# Nanobody variants against a Chloroflexia ABM domain-containing protein

Target, an ABM domain-containing protein from a Chloroflexia bacterium: MAVAFVRDIPGVAPEVYDAIVAQMGLDEEPPVGLIVHAAGSFGENTWREIEVWDSREAWETFYRDRIVPAVVRVLVESVLDGPPPPEPEYMDVHDLIQ

Starting binder, a 123-residue nanobody (VHH): QVQLQESGGGLVQAGGSLRLSCTASGRIDSDYSMGWFRQAPGKDREFVAAISLSSGSTDNAGSVKGRFTISRDNAKNTVYLQMNSLKPEDTAVYYCAAWKASSDNLGRLTFYWGQGTQVTVSS

Computed backbone of the complex, before any changes:
């Protein structure tokens, strides 16, 4: 079942996001199971990501295997000292139009 | 909850070798990774090497690839950083770290840090 969710990550600047993404090698190895990824600044000090994935498992696998190592390599204080992002509230996708 | 104790730092000549050790205690299991970071004076702390406690997979920063090797002794909850062909640029405080991100902690990443051990490489 495809899932959709929003992540609101306090204290992540666009250049920090870009540095983390650069560690993932997405051009060479695209994310498996990704349907939609949109990311940008939201409000005063929040980075918002909108995610739609083929399954919860596909997202959790990508997070564990690709995102976490990239965050570790970048090692930016605003990522390490800030509060963790909240756990996603997953929505089952009933209808998806692209 | 996780405490980390580094040892093995010191003064060494360029081209020499040194082995750092880090022993973990407290609530650490195979879902953790452990690794090494370093901070030179006036610079940001940077990634050096990591090892997964479940798979044993390792990862190294490009600047130390081929010179530094991370390994583990699961019987002692200890990771090692073997540093060969040391250069003055490797002079820094080296920190051991442990972190966990599992499906149960999705969206959270918490680091535990050691106190650091000084490595000084003289020309």
């Amino acid at each position: 079942m495809a899932v959709a969710f929003v992540r609101d990550i306090p204290g992540v600047a666009p250049e920090v996001y870009d540095a983390i993404v650069a560690q993932m090698g997405l051009d060479e190895e695209p994310p498996v199971g990704l349907i939609v990824h949109a990311a940008g600044s939201f409000g005063e000090n929040t980075w918002r990501e909108i995610e739609v994935w083929d399954s919860r498992e596909a997202w959790e696998t990508f997070y564990r295997d690709r995102i976490v190592p990239a965050v570790v390599r970048v090692l930016v204080e605003s990522v390490l000292d800030g509060p963790p992002p909240p756990e996603p509230e997953y929505m089952d996708v009933h209808d998806l139009i692209q | 909850q996780v405490q980390l104790q580094e040892s093995g730092g010191g003064l060494v000549q360029a081209g020499g070798s040194l082995r750092l050790s880090c022993t973990a205690s407290g609530r650490i299991d195979s879902d953790y990774s452990m690794g090494w970071f370093r901070q030179a004076p006036g610079k940001d702390r940077e990634f050096v090497a990591a090892i997964s406690l479940s798979s044993g997979s390792t990862d190294n920063a490009g600047s130390v690839k081929g010179r530094f090797t991370i390994s583990r002794d699961n019987a002692k909850n200890t990771v090692y950083l073997q540093m060969n062909s040391l250069k003055p640029e490797d002079t820094a405080v080296y920190y051991c770290a442990a972190w966990k991100a599992s499906s149960d902690n999705l969206g959270r990443l918490t680091f535990y840090w050691g106190q650091g051990t000084q490595v000084t490489v003289s020309s």

All structures and effects on binding described here were computed predictions, not measurements. Numbering runs sequentially along each chain rather than following an antibody scheme.

The site was a largely hydrophobic helical surface and a neighboring proline-rich loop. Binder framework residues F37, R45, F47 and W113 covered target V72, R73 and L75, and D59 in CDR2 formed a salt bridge with target R73. In CDR3, W99, A101, L109 and F111 lay against target V68, V71, V72 and L80. Binder L106 reached target W59, Y63 and P88, and binder R108 rested on target P84. Each variant was compared with the baseline, the best design at that point.

## 1. Positions 59, 107 and 109

Changing D to G at position 59, G to N at 107 and L to E at 109 rendered the binder less potent in prediction than the starting design. The variant could not be placed reliably on the target.

Glycine could not replace the CDR2 salt bridge to target R73, and glutamate put a charge where leucine had covered target V68 and V71. Binder G107 had only grazed target Y63, P84 and P85. Any of the changes could have contributed, and none was kept.

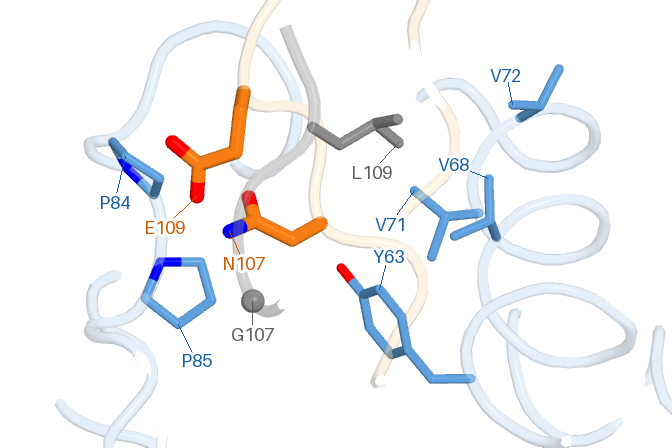
G to N at 107 and L to E at 109, overlaid on the earlier pose near target Y63, V68 and V71, with old side chains gray, new ones orange and target residues blue. Only one of the repeated predictions is pictured each time, with dashes for its possible hydrogen bonds; the description keeps to bonds found in a majority of the models.

## 2. Position 111

Evaluated F to P at position 111. This variant was predicted to bind more weakly than the baseline, and its orientation was uncertain.

The CDR3 phenylalanine had rested against target V72 and L80. Proline offers less hydrophobic surface and restricts the backbone, either of which might explain the loss. F111 stayed.

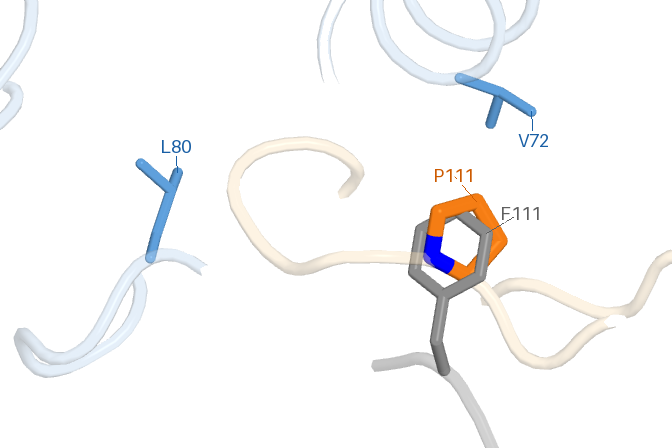
F to P at 111, beside target V72 and L80.

## 3. Position 107

Note on G to Y at position 107: predicted binding went up greatly.

Where glycine had hardly reached the target, the CDR3 tyrosine hydrogen-bonded to target W59 and lay against Y63, P85, E87 and P88. Aromatic rings stack well on prolines, so tyrosine probably filled the space between helix and loop while its hydroxyl found a polar partner. The binder also shifted: its L106 gained target R64, its L109 and F111 gained target V79, and its F47 left target V72. This variant became the baseline.

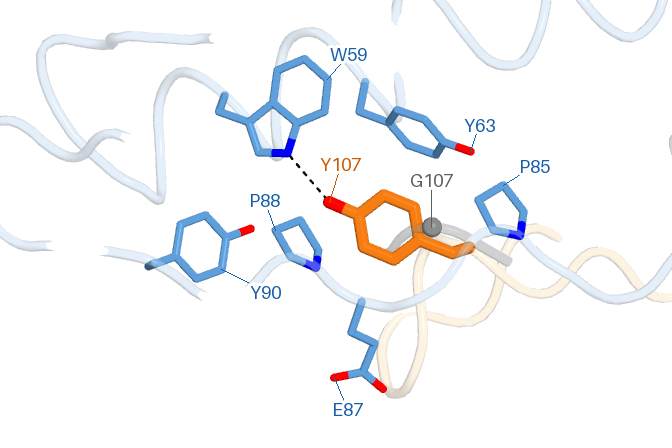
G to Y at 107, among target W59, Y63, P85, E87, P88 and Y90.

## 4. Positions 109 and 111

Relative to the baseline, L to F at position 109 with F to Y at 111 seemed to strongly disfavor modelled complex formation. No dependable binding geometry emerged.

Binder L109 had touched target V68 and V79, and binder F111 had touched target V72, V79 and L80. This aliphatic patch may have had little room for a larger ring or an added hydroxyl, though the two effects were not separated. Both changes were dropped.

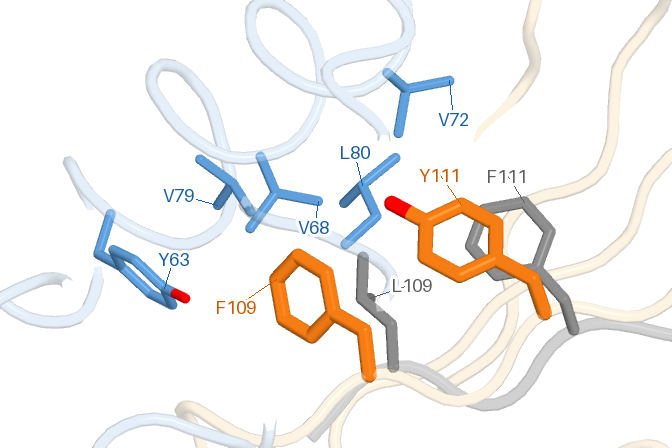
L to F at 109 and F to Y at 111, near target V68, V72, V79 and L80.

## 5. Position 105

With N changed to G at position 105, affinity for the target was expected to decrease.

The CDR3 asparagine had only brushed target E87. Glycine made no consistent contact, and the binder moved on the site. So light a contact hardly explained the loss, and added loop flexibility may have mattered more. N105 was retained.

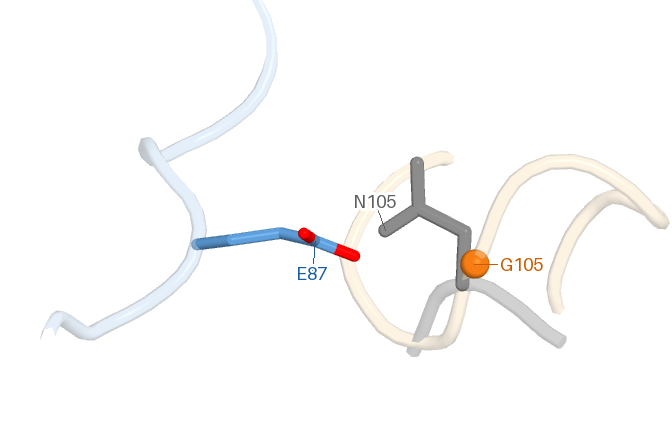
N to G at 105, beside target E87.

## 6. Position 107

Y to L at position 107 appeared highly detrimental to predicted binding.

Leucine lay against target R7, Y63 and P85, with a backbone hydrogen bond to Y63, but lacked tyrosine's bond to target W59 and its contacts with E87 and P88. The binder repositioned, its framework gaining target L75 and V72 but losing V76, while its L106 and L109 lost target R64 and V79, respectively. Hydrophobicity alone apparently could not replace a flat ring with a polar tip. Y107 stayed.

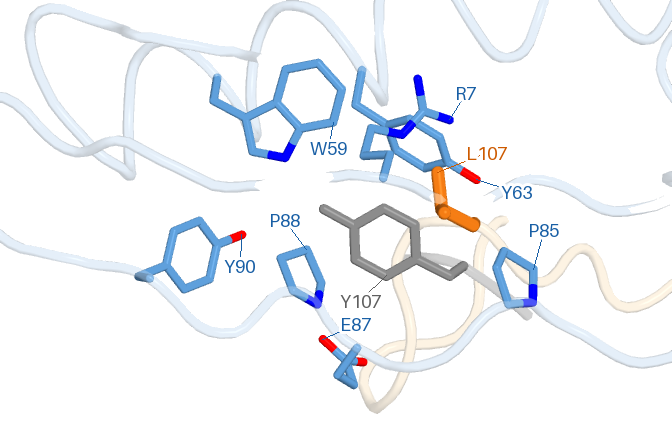
Y to L at 107, with target R7, W59, Y63, P85 and P88.

## 7. Positions 107 and 108

Changing Y to V at position 107 and R to F at 108 made the binder far less potent in prediction than the baseline. Its placement was too uncertain to assign contacts.

Valine is short and has no hydroxyl to offer target W59, a plausible cause given the leucine result. The effect of replacing binder R108, which had leaned on target P84, could not be isolated. Neither change was kept.

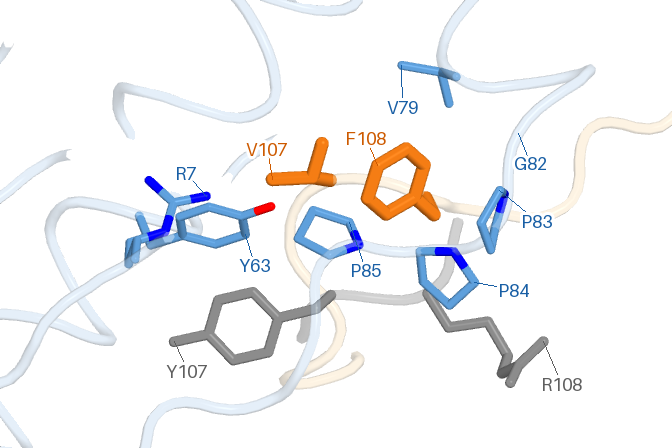
Y to V at 107 and R to F at 108, overlaid on the earlier pose near target Y63, P84 and P85.

## 8. Positions 99, 101 and 110

Evaluated W to Y at position 99, A to P at 101 and T to V at 110. This variant was predicted to bind more strongly than the baseline.

Within CDR3, Y99 kept tryptophan's contact with target V72, P101 grazed target V68 where alanine had no lasting contact, and position 110 remained off the target. Framework D44 newly met target E77, although their like charges made that an unconvincing explanation. Proline or valine may have steadied the loop, but no single change could be credited. All three were carried forward.

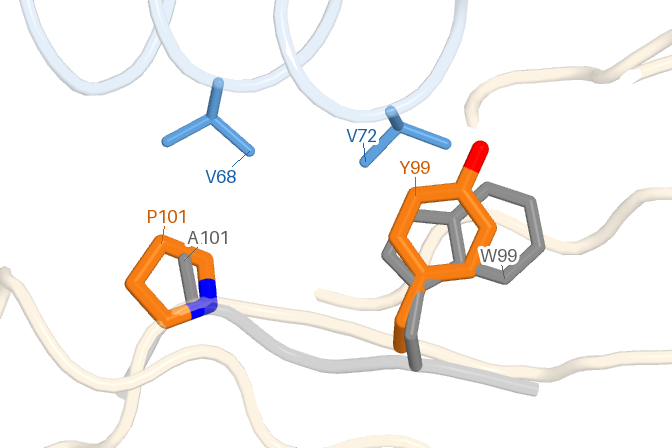
W to Y at 99 and A to P at 101, near target V68 and V72.

## 9. Positions 107 and 109

Note on Y to M at position 107 with L to F at 109: computed binding went down sharply, and no trustworthy arrangement of the complex was found.

In this baseline, binder Y107 hydrogen-bonded to both target W59 and Y90, a role that flexible methionine was unlikely to fill. Phenylalanine might also have crowded target V68, where leucine had fitted. The baseline stood.

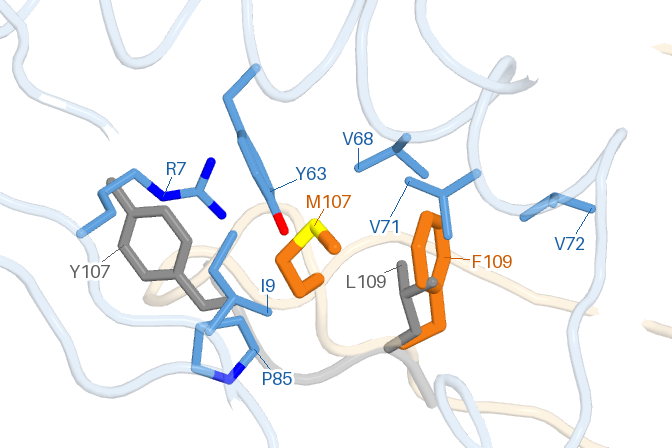
Y to M at 107 and L to F at 109, overlaid on the earlier pose near target Y63, V68 and P85.

## 10. Positions 99 and 107

Relative to the baseline, Y to V at position 99 with Y to A at 107 was predicted to disfavor complex formation heavily. The binding mode was unresolved.

Both changes replaced rings with small side chains. Alanine presumably vacated the space among target W59, Y63 and P88, and valine may have fallen short of target V72. Both tyrosines were retained.

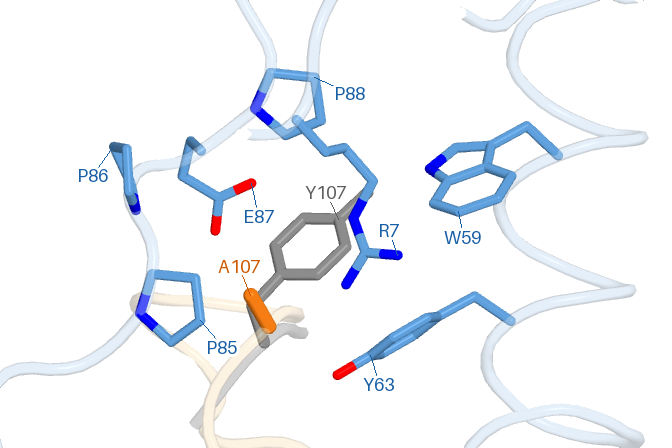
Y to A at 107, with target W59, Y63, P85 and P88.

## 11. Position 107

With Y changed to E at position 107, expected affinity decreased steeply.

Glutamate still touched target Y63, P85 and P88, and it formed a salt bridge with target R7 and a backbone hydrogen bond to Y63. Binder N105 gained a hydrogen bond to the target P85 backbone, while binder D44 left target E77. The new polar contacts apparently did not compensate for losing the ring and its bonds to target W59 and Y90, perhaps because partly burying a charge is costly. The change was discarded.

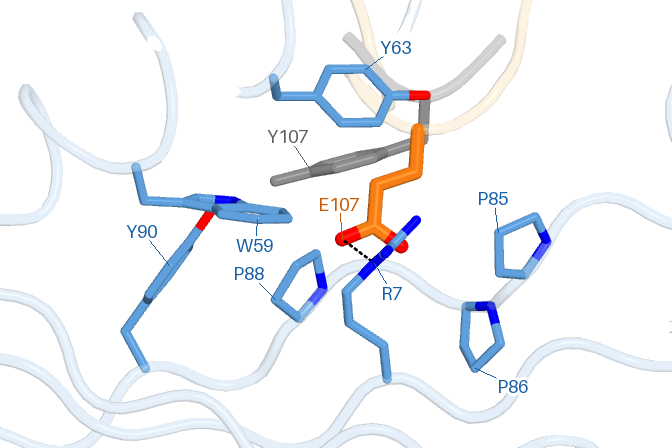
Y to E at 107, among target R7, W59, Y63, P85 and Y90.

## 12. Positions 31 and 33

D to S at position 31 with S to T at 33 appeared beneficial to predicted binding.

Neither CDR1 position held a consistent target contact before or after, so contacts did not explain the gain. Removing a negative charge might have helped against this acidic target, but that was conjecture. Both changes entered the baseline.

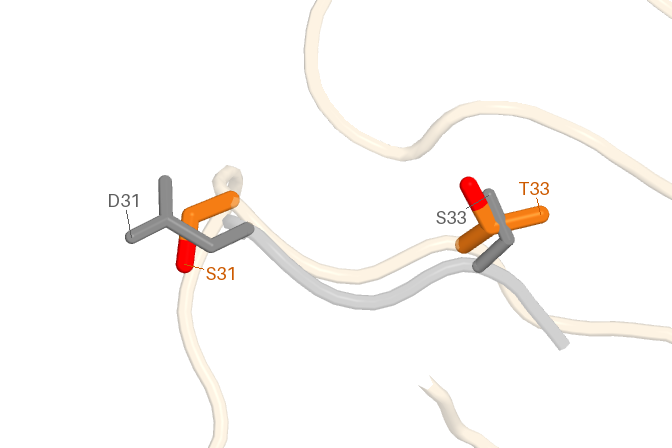
D to S at 31 and S to T at 33, with no target residue close enough to draw.

## 13. Positions 30, 107 and 108

Changing S to D at position 30, Y to L at 107 and R to E at 108 left the binder with much lower predicted potency than the baseline. It had no well-defined position on the target.

Leucine at 107 had already been costly alone and was the likeliest cause. Glutamate also replaced the arginine lying on target P84, whereas S30 in CDR1 had no regular contact to lose. None of these changes was adopted.

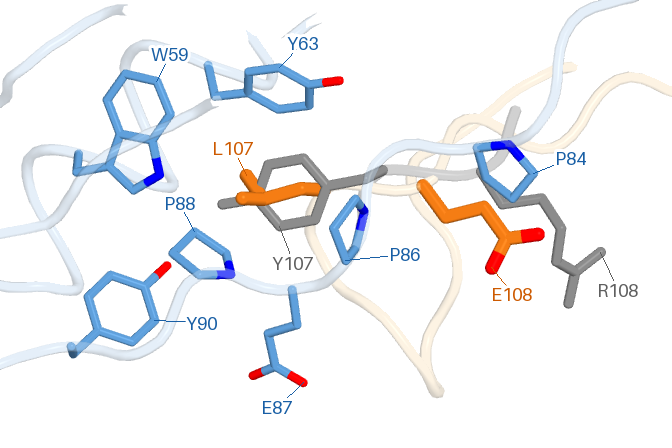
Y to L at 107 and R to E at 108, near target W59, Y63, P84 and Y90.

## 14. Positions 103 and 107

Evaluated S to D at position 103 and Y to F at 107. This variant was computed to bind more weakly than the baseline.

CDR3 position 103 stayed clear of the target. Phenylalanine preserved the ring contacts with target Y63, P85, E87 and P88 and touched W59, but the hydrogen bonds to target W59 and Y90 disappeared. The loss was milder than with other replacements of Y107, suggesting that ring and hydroxyl both contributed, although the added aspartate could have played a part. The baseline was unchanged.

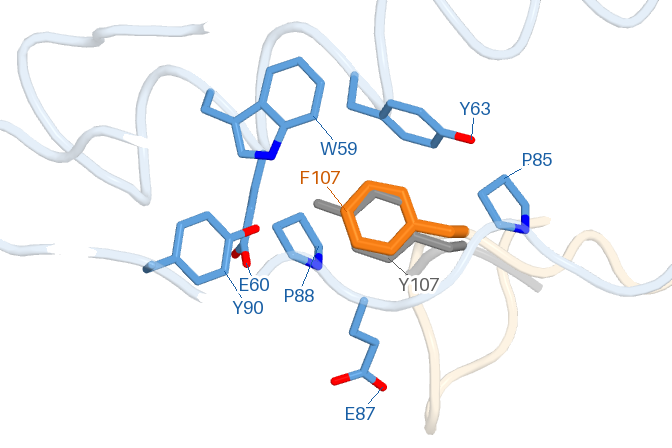
Y to F at 107, among target W59, Y63, P85, E87, P88 and Y90.

## 15. Positions 101 and 105

Note on P to N at position 101 with N to G at 105: modelled binding dropped greatly.

Asparagine at 101 engaged target R64 more fully than proline had, but glycine at 105 gave up the contact with target E87. The binder shifted, separating its L106 from target R64 and its Y107 from target P85. Removing a proline and adding a glycine may together have loosened CDR3. Neither change was kept.

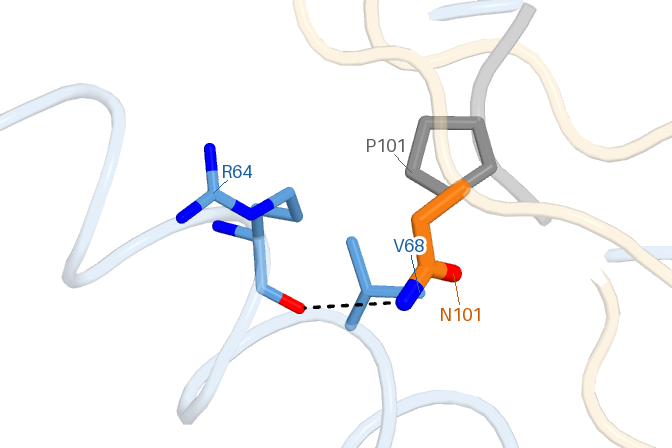
P to N at 101, near target R64 and V68.

## 16. Positions 101 and 108

Relative to the baseline, P to A at position 101 with R to H at 108 seemed to strongly disfavor the predicted complex.

Alanine lost proline's faint contact with target R64, and histidine only skimmed target P84, where arginine had rested. Binder F111 gained target V72. A more flexible CDR3, a shorter reach at 108, or both could have caused the loss. The baseline was retained.

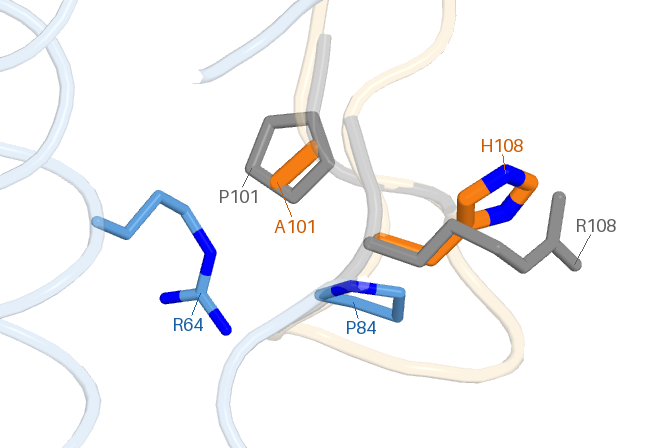
P to A at 101 and R to H at 108, with target R64 and P84.

## Final design

The best design overall was variant 12: QVQLQESGGGLVQAGGSLRLSCTASGRIDSSYTMGWFRQAPGKDREFVAAISLSSGSTDNAGSVKGRFTISRDNAKNTVYLQMNSLKPEDTAVYYCAAYKPSSDNLYRLVFYWGQGTQVTVSS

It carried D to S at 31, S to T at 33, W to Y at 99, A to P at 101, G to Y at 107 and T to V at 110. Its predicted binding was far better than that of the starting design, and its interface was modelled with confidence.

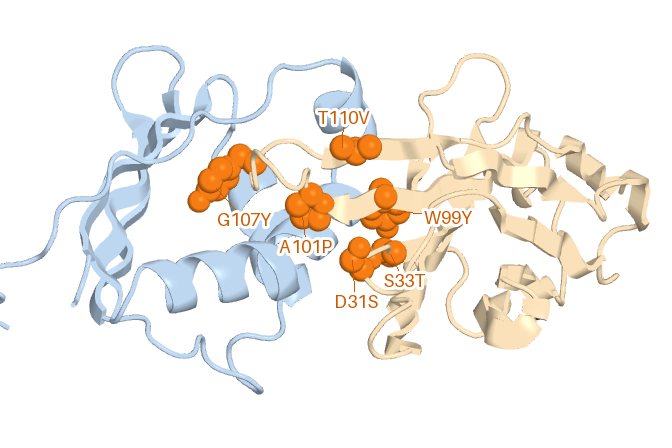
The final complex, with the target pale blue, the binder pale orange and side chains that differ from the start as orange spheres.

## What this target wants from a binder

The predictions most clearly favored tyrosine at binder position 107, with its ring against target Y63, P85, E87 and P88 and hydrogen bonds to target W59 and Y90. Beside it, the best design placed N105 on target E87, L106 on target E60, Y63 and R64, and the long R108 side chain on target P84.

The target's hydrophobic patch of V68, V72, V76, V79 and L80 was covered by binder L109 and the aromatic F37, Y99, F111 and W113. Target R73 was held by a salt bridge from binder D59, contact with binder F47 and a backbone hydrogen bond involving binder N60. Binder Y99, P101 and V110 were favored only as a group, as were S31 and T33.

The predictions argued against aliphatic or acidic replacements at 107, glycine at 105 and proline at 111. Variants that replaced P101 or R108, or put a charge or ring at 109, also fared poorly, though always alongside other changes. New contacts, even a salt bridge, did not make up for losing the well-fitted tyrosine at 107.